# Mutations at a nanobody interface with an archaeal Pcc1-like subunit

The target is the Pcc1-like subunit of the archaeal KEOPS complex, and the binder is a 114-residue nanobody. All structures and binding effects described here are computed, and none is measured in a laboratory.

Target sequence: MKKAKIEIVFDCEEEAKLVENSVKPEVRDNVPKSKVGMQRESNLLFLFIESEDVSSLRAACNSYLKWVDTVIRLRREMENLRKTTSL

Starting nanobody: QVQLVETGGGLVQPGGSLRLSCTASGFTVYTYPMTWYRQAPGKQRELVAVIFGRSGVTNYTDSVRGRFTISRDNTKNMVYLQMNSLKPEDTAVYYCNVYGNGSWGQGTQVTVSS

A model of the two together, with the target as the first chain:
């Protein structure tokens, strides 16, 4: 049994909430060999990942961080467009 | 083979409404984020709306927030963009896409004019 705790610090609470809501269903449904928990406090998001072995743990961590990255990148694309329009 | 076909565009007066449809094939629309982009003449293509994976969480650029609604029908493998309170500034070709795909469909023209 191998465990990981991941703390992600976001720029603001709105970003953390968006990521939490977008990723939460992916956490529950998509990792049959791992147990995954999630908790948000303000601009902090905590992931708790427990897997049978290190290989499964790495795969689970990479999968969820990929989803987090996807949400952040799309949000930033919208923010960059807004900033460009404001100039 | 990923294919995305946009329909539902047209000519509409300011304040009017249109509903765009995106028919997807070659993948399942809830597996990755689905997006709507638009491109006005002489401008770069810009992201307008996104609906995230299984969660169905949505986000919008400020220029359309409160006026546009992205949605999907997982059983028909379709994505929609409900466009209300249309303005001349919304005139563009609208494209749907799946996040990470580098290919674009033909899009659907939306023209908002008096």

Residues are numbered sequentially along each chain, without an antibody numbering scheme.

The starting design lies across two helical stretches of the target. On the first, the binder's CDR2 residues S55 and V57 cover target N21, S22 and P25, while binder R54 forms a salt bridge with target E26. On the second, binder P33, F52 and Y99 share a largely hydrophobic patch made of target W67, T70, V71 and L74. Farther along, the nanobody's framework meets target E77, M78, L81 and R82.

Each trial is compared with the reference, the best design so far, which is initially the starting design.

## CDR2 and the hydrophobic patch

Trial 1 combines F to L at position 52 with N to A at position 59, and predicted binding is essentially unchanged. The smaller side chains only graze their former partners: target S22, V71 and L74 for position 52, and target M78 for position 59. New interactions elsewhere, including a salt bridge from binder R54 to target D29, may compensate. The reference stands.

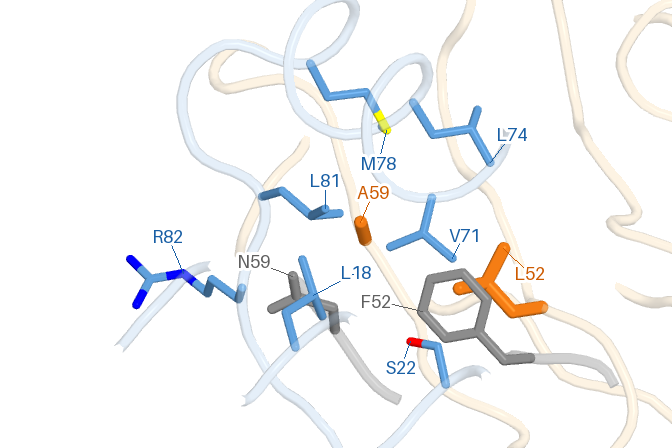
The mutations F to L at 52 and N to A at 59 appear near target S22, V71, L74 and M78, with old side chains gray, new ones orange and target residues blue. The close-ups each come from a single predicted structure, whose polar contacts are dashed; the description keeps to bonds found in a majority of the models.

In trial 2, V to A at position 50 and F to N at position 52 are predicted to diminish binding. In the reference, binder V50 rests on target M78 and binder F52 on target S22, V71 and L74. The variant cannot be placed reliably, but trimming one nonpolar side chain and making the other polar plausibly leaves the patch poorly covered. Both mutations are dropped.

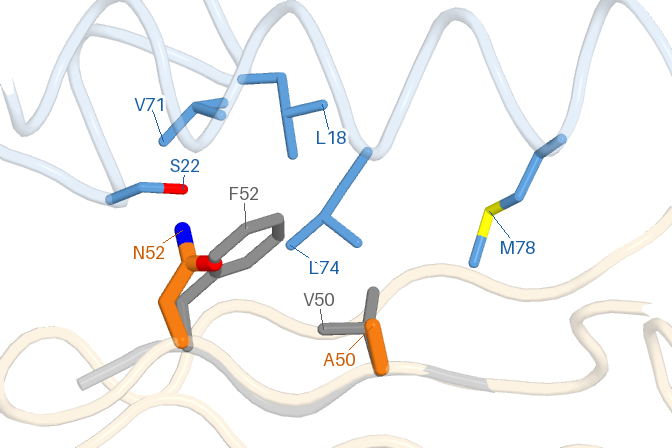
The mutations V to A at 50 and F to N at 52 are laid onto the earlier pose, near target S22, V71, L74 and M78.

## CDR1 and CDR2 around target W67

Trial 3 introduces Y to W at position 32 and N to T at position 59, a pair predicted to boost binding. Binder Y32 only brushes target W67, whereas the larger indole of W32 lies against target K66, W67 and T70. Binder T59 keeps the contact with target M78. The added CDR1 packing may help, although neither mutation is tested alone. This variant becomes the reference.

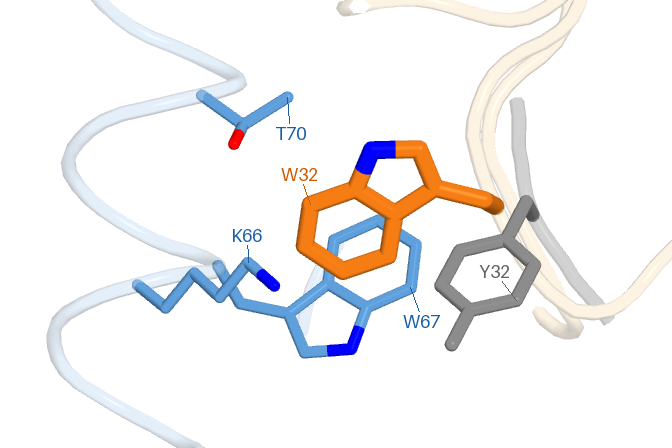
The mutation Y to W at 32 is shown with target K66, W67 and T70.

Trial 4, with G to I at position 53 and G to S at position 100, is predicted to diminish binding sharply. Binder G53 lies at the edge of target W67, and CDR3 residue G100 has no stable contact. No dependable complex emerges. Isoleucine may crowd the site, or either loop may need glycine's backbone freedom. Both glycines stay.

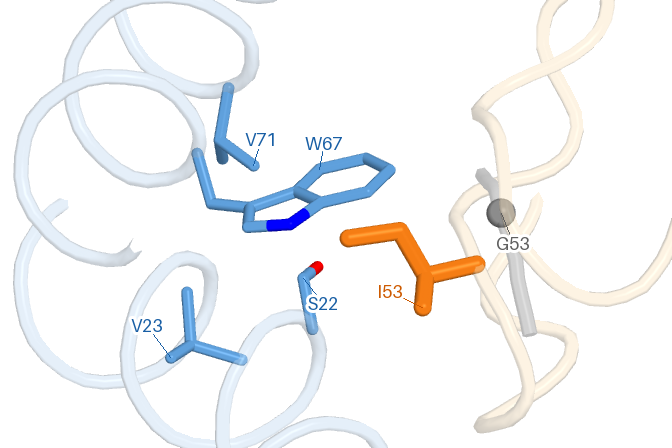
The mutation G to I at 53 is shown with target S22, V23, W67 and V71.

Trial 5 makes the mutations P to A at position 33 and F to Y at position 52, which together are predicted to boost binding greatly. Binder A33 largely gives up proline's packing on target W67, T70 and L74, while binder Y52 keeps the ring against target S22, V71 and L74. Binder T59 gains target L18, and the framework regains packing on target L81 and R82, although binder W32 draws away from target W67 and T70. Removing proline may let the nanobody settle differently, but the contacts do not fully explain the gain. Both mutations enter the reference.

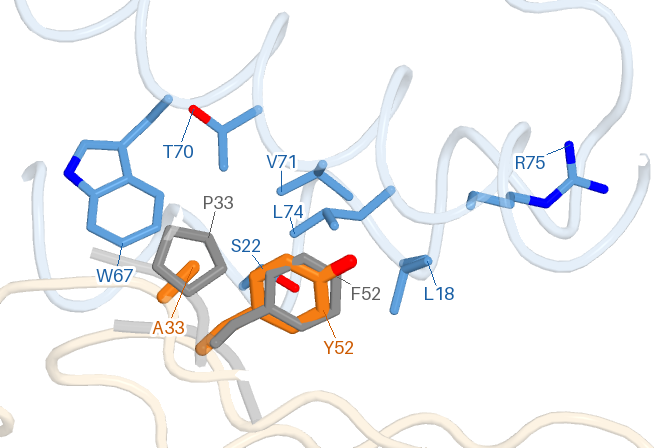
The mutations P to A at 33 and F to Y at 52 are shown with target S22, W67, T70, V71 and L74.

## The CDR2 tip and the segment from target S22 to D29

For trial 6, T to I at position 35 and S to K at position 55 are predicted to diminish binding severely. In the reference, binder T35 makes slight contact with target L74, while binder S55 hydrogen-bonds to the backbone of target S22 and fits against S22 and P25. The variant's position is uncertain, but a long lysine probably cannot reproduce that close bond. Neither mutation is kept.

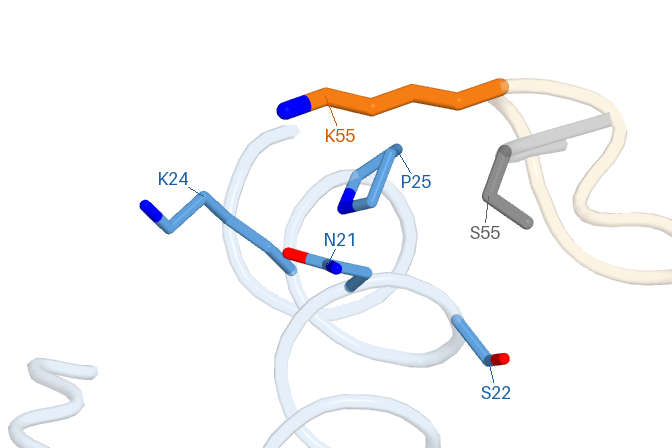
The mutation S to K at 55 is laid onto the earlier pose, beside target N21, S22, K24 and P25.

Trial 7 pairs R to K at position 54 with Y to N at position 99 and leaves predicted binding about level. Binder K54 preserves the packing and backbone hydrogen bond with target E26, while its salt bridge moves to target D29. Either cation appears to suit this acidic edge. Binder N99 loses packing on target R73 and L74 but retains T70 and makes a backbone hydrogen bond with R73. Binder S55 loses its hydrogen bond. The reference remains.

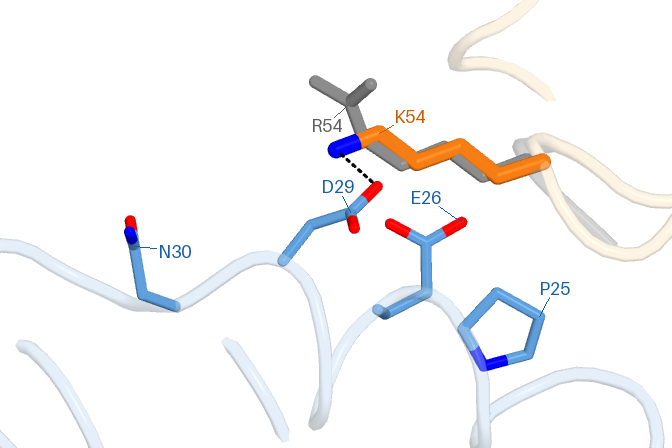
The mutation R to K at 54 is shown with target P25, E26, D29 and N30.

In trial 8, G to N at position 53 accompanies R to K at position 54, and the pair is predicted to diminish binding. Binder N53 gains a hydrogen bond to target E26. Binder K54 again pairs with target D29, but now lacks the backbone hydrogen bond to E26. Since lysine is tolerated in trial 7, the likelier cause is that replacing glycine disturbs the loop. The variant is set aside.

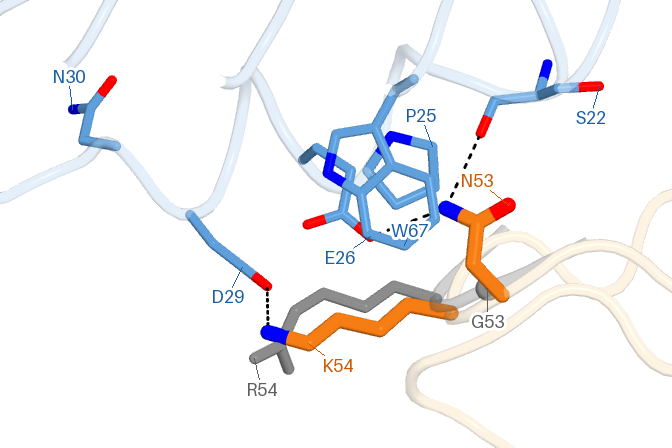
The mutations G to N at 53 and R to K at 54 are shown with target E26, D29 and W67.

## CDR1 and CDR2 across both helical stretches

Trial 9 brings A to M at position 33 and T to V at position 59, and is predicted to diminish binding greatly. Binder A33 sits just off target W67, T70 and L74, and binder T59 contacts target L18 and M78. The variant yields no trustworthy arrangement. Valine resembles threonine in shape, so crowding by methionine seems more likely, though the lost hydroxyl could matter. The reference is retained.

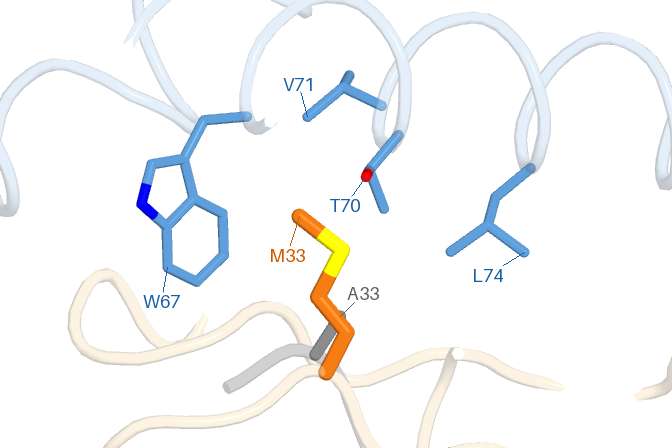
The mutation A to M at 33 is shown with target W67, T70, V71 and L74.

With W to V at position 32 and S to Q at position 55, trial 10 is predicted to diminish binding markedly. Binder V32, like W32 in the reference, hardly engages target W67. Binder Q55 still touches target P25 but loses both the packing and the hydrogen bond at target S22, and framework packing on target E77 and L81 also recedes. Glutamine may be too long for this site. Neither mutation is carried forward.

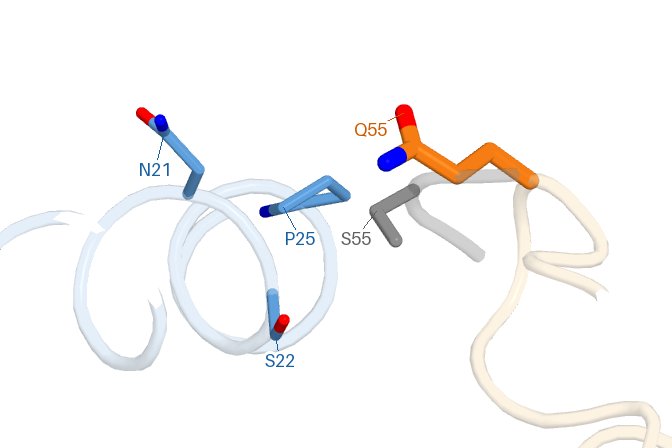
The mutation S to Q at 55 is shown with target N21, S22 and P25.

Trial 11 tests A to Y at position 33 and Y to M at position 52, which are predicted to diminish binding strongly. Binder Y33 now presses on target T70, V71 and L74, but binder M52 reaches only V71, losing S22 and L74. The S55 hydrogen bond and the T59 contact with target L18 also disappear. A ring supplied from CDR1 may displace CDR2 instead of replacing its packing. The reference holds.

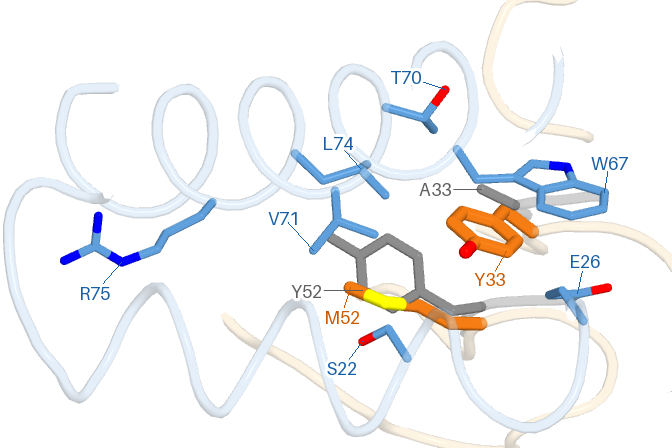
The mutations A to Y at 33 and Y to M at 52 are shown with target S22, T70, V71 and L74.

In trial 12, T to S at position 31 and W to S at position 32 are predicted to boost binding. Both positions only skim target W67 before and after, but binder Y52 now packs against it. Binder W32 has had little contact since trial 5, so shedding its bulk may cost little and let CDR2 seat more closely. The two serines join the reference.

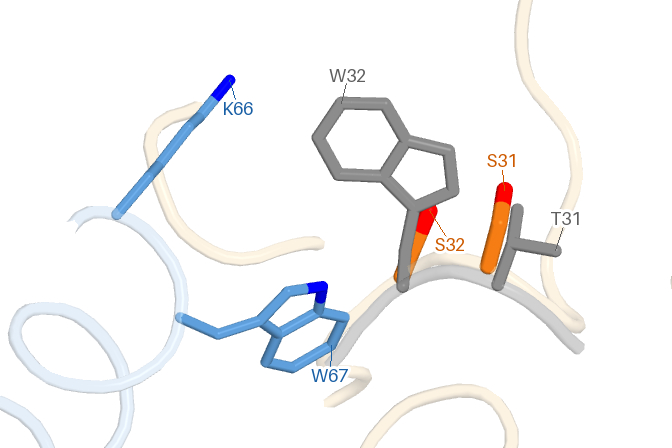
The mutations T to S at 31 and W to S at 32 are shown with target K66 and W67.

Trial 13, carrying S to D at position 32 and T to M at position 59, is predicted to diminish binding substantially. Binder D32 lies near target K66 and W67 without forming a salt bridge, so its charge may go uncompensated. Binder M59 trades target L18 for L74, R75 and M78. This broader packing brings no net benefit, and the contacts do not identify the cause. Both mutations are discarded.

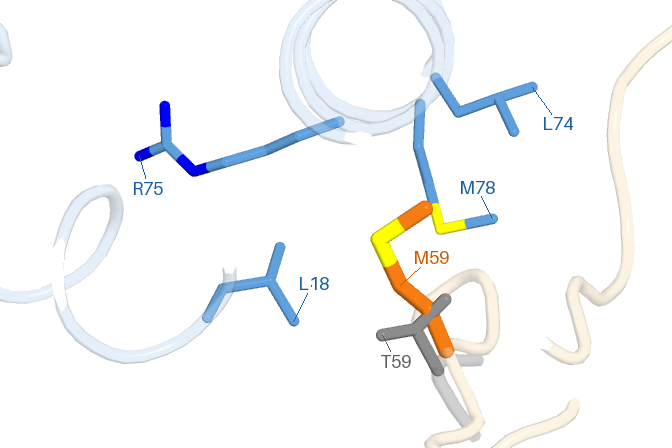
The mutation T to M at 59 is shown with target L18, L74, R75 and M78.

## The residues surrounding target L74

Trial 14 combines Y to K at position 52 with Y to I at position 99, and is predicted to diminish binding steeply. In the reference, binder Y52 spans target S22, W67, V71 and L74, and binder Y99 covers target T70, R73 and L74. No reliable binding geometry is found. Because position 99 accepts asparagine in trial 7, a lysine charge in the hydrophobic patch is the stronger suspect. Both tyrosines remain.

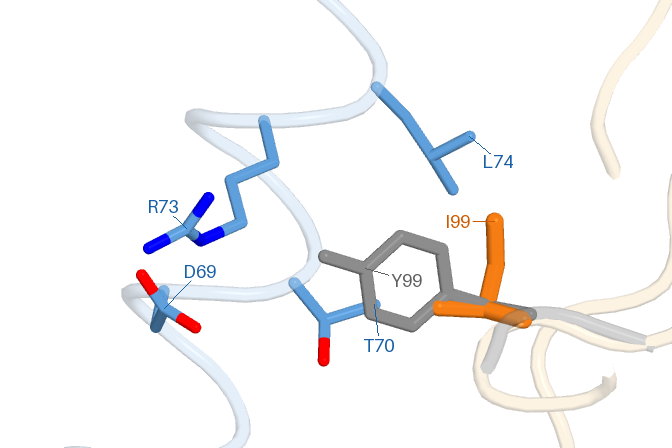
The mutation Y to I at 99 is laid onto the earlier pose, near target D69, T70, R73 and L74.

In trial 15, S to D at position 32 and Y to H at position 52 are likewise predicted to diminish binding greatly. The variant has no well-defined placement. Histidine's smaller, more polar ring may cover target W67, V71 and L74 poorly, but aspartate near W67 also features in trial 13 and could contribute. The reference is unchanged.

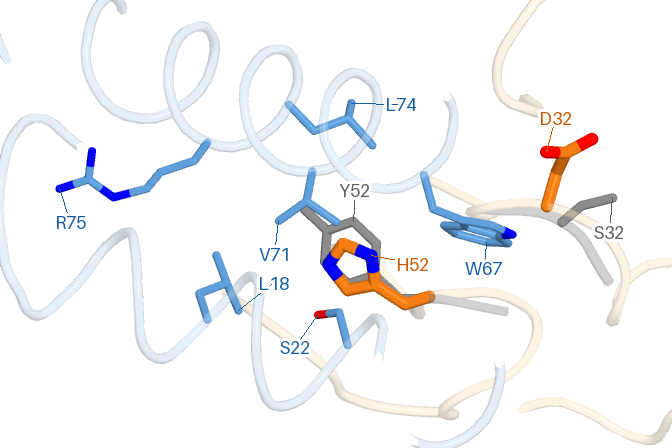
The mutations S to D at 32 and Y to H at 52 are laid onto the earlier pose, near target S22, W67, V71 and L74.

Trial 16 introduces V to Y at position 50 and S to D at position 55, which are predicted to diminish binding heavily. Binder Y50 adds target M78 to its contact with L74, and binder D55 gains a salt bridge with target R28. However, the backbone hydrogen bonds at target S22 and E26 are lost, and binder T35 and Y52 both leave target L74. The new contacts appear to come at the cost of CDR2's fit, and neither mutation is kept.

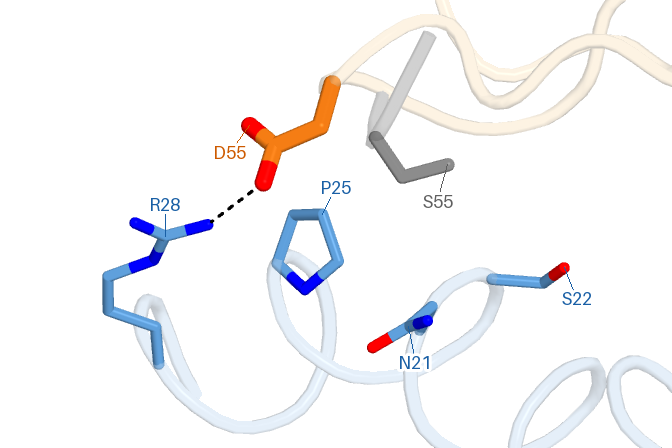
The mutation S to D at 55 is shown with target N21, S22, P25 and R28.

## The resulting design and the target's preferences

The best design is the trial 12 variant, which differs from the start by S31, S32, A33, Y52 and T59. It is predicted to bind far better than the start, with moderate confidence in the modelled interface.

Final nanobody: QVQLVETGGGLVQPGGSLRLSCTASGFTVYSSAMTWYRQAPGKQRELVAVIYGRSGVTTYTDSVRGRFTISRDNTKNMVYLQMNSLKPEDTAVYYCNVYGNGSWGQGTQVTVSS

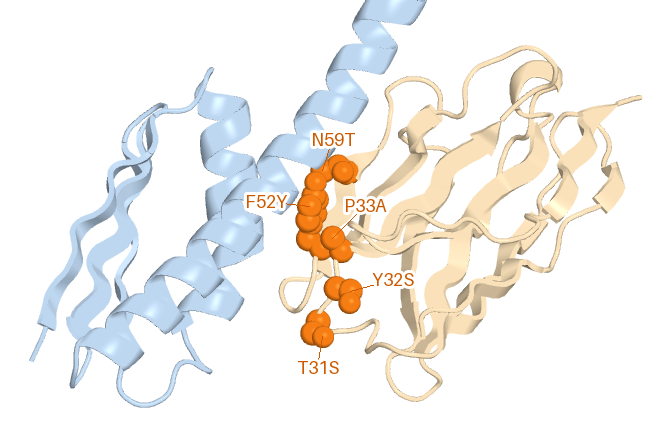
The final complex shows the target in pale blue, the binder in pale orange and the side chains that differ from the start as orange spheres.

The predictions favor a largely nonpolar side chain at binder position 52, covering target S22, W67, V71 and L74. Tyrosine paired with A33 does best, and leucine is tolerated in the starting background. Variants with N, H, K or M there all fare worse. Nearby, the favored CDR1 is small and uncharged at positions 31 to 33, so bulk at 33 and aspartate at 32 are best avoided.

At the CDR2 tip, the predictions favor glycine at 53, a positive charge at 54 for target E26 and D29, and serine at 55 for the backbone of target S22. Every variant replacing G53 or S55 is predicted to diminish binding. Compact V50 and T59 suit target L74 and L18, while position 99 accepts tyrosine or, alongside K54, asparagine. Binder framework residues Y37, E46, L47 and D62 complete the interface along target E77 to R82, though they are not varied.

Because all mutations come in pairs, these single-position preferences are inferences. Overall, the predictions favor preserving the close fit of CDR2 over adding contacts with larger side chains.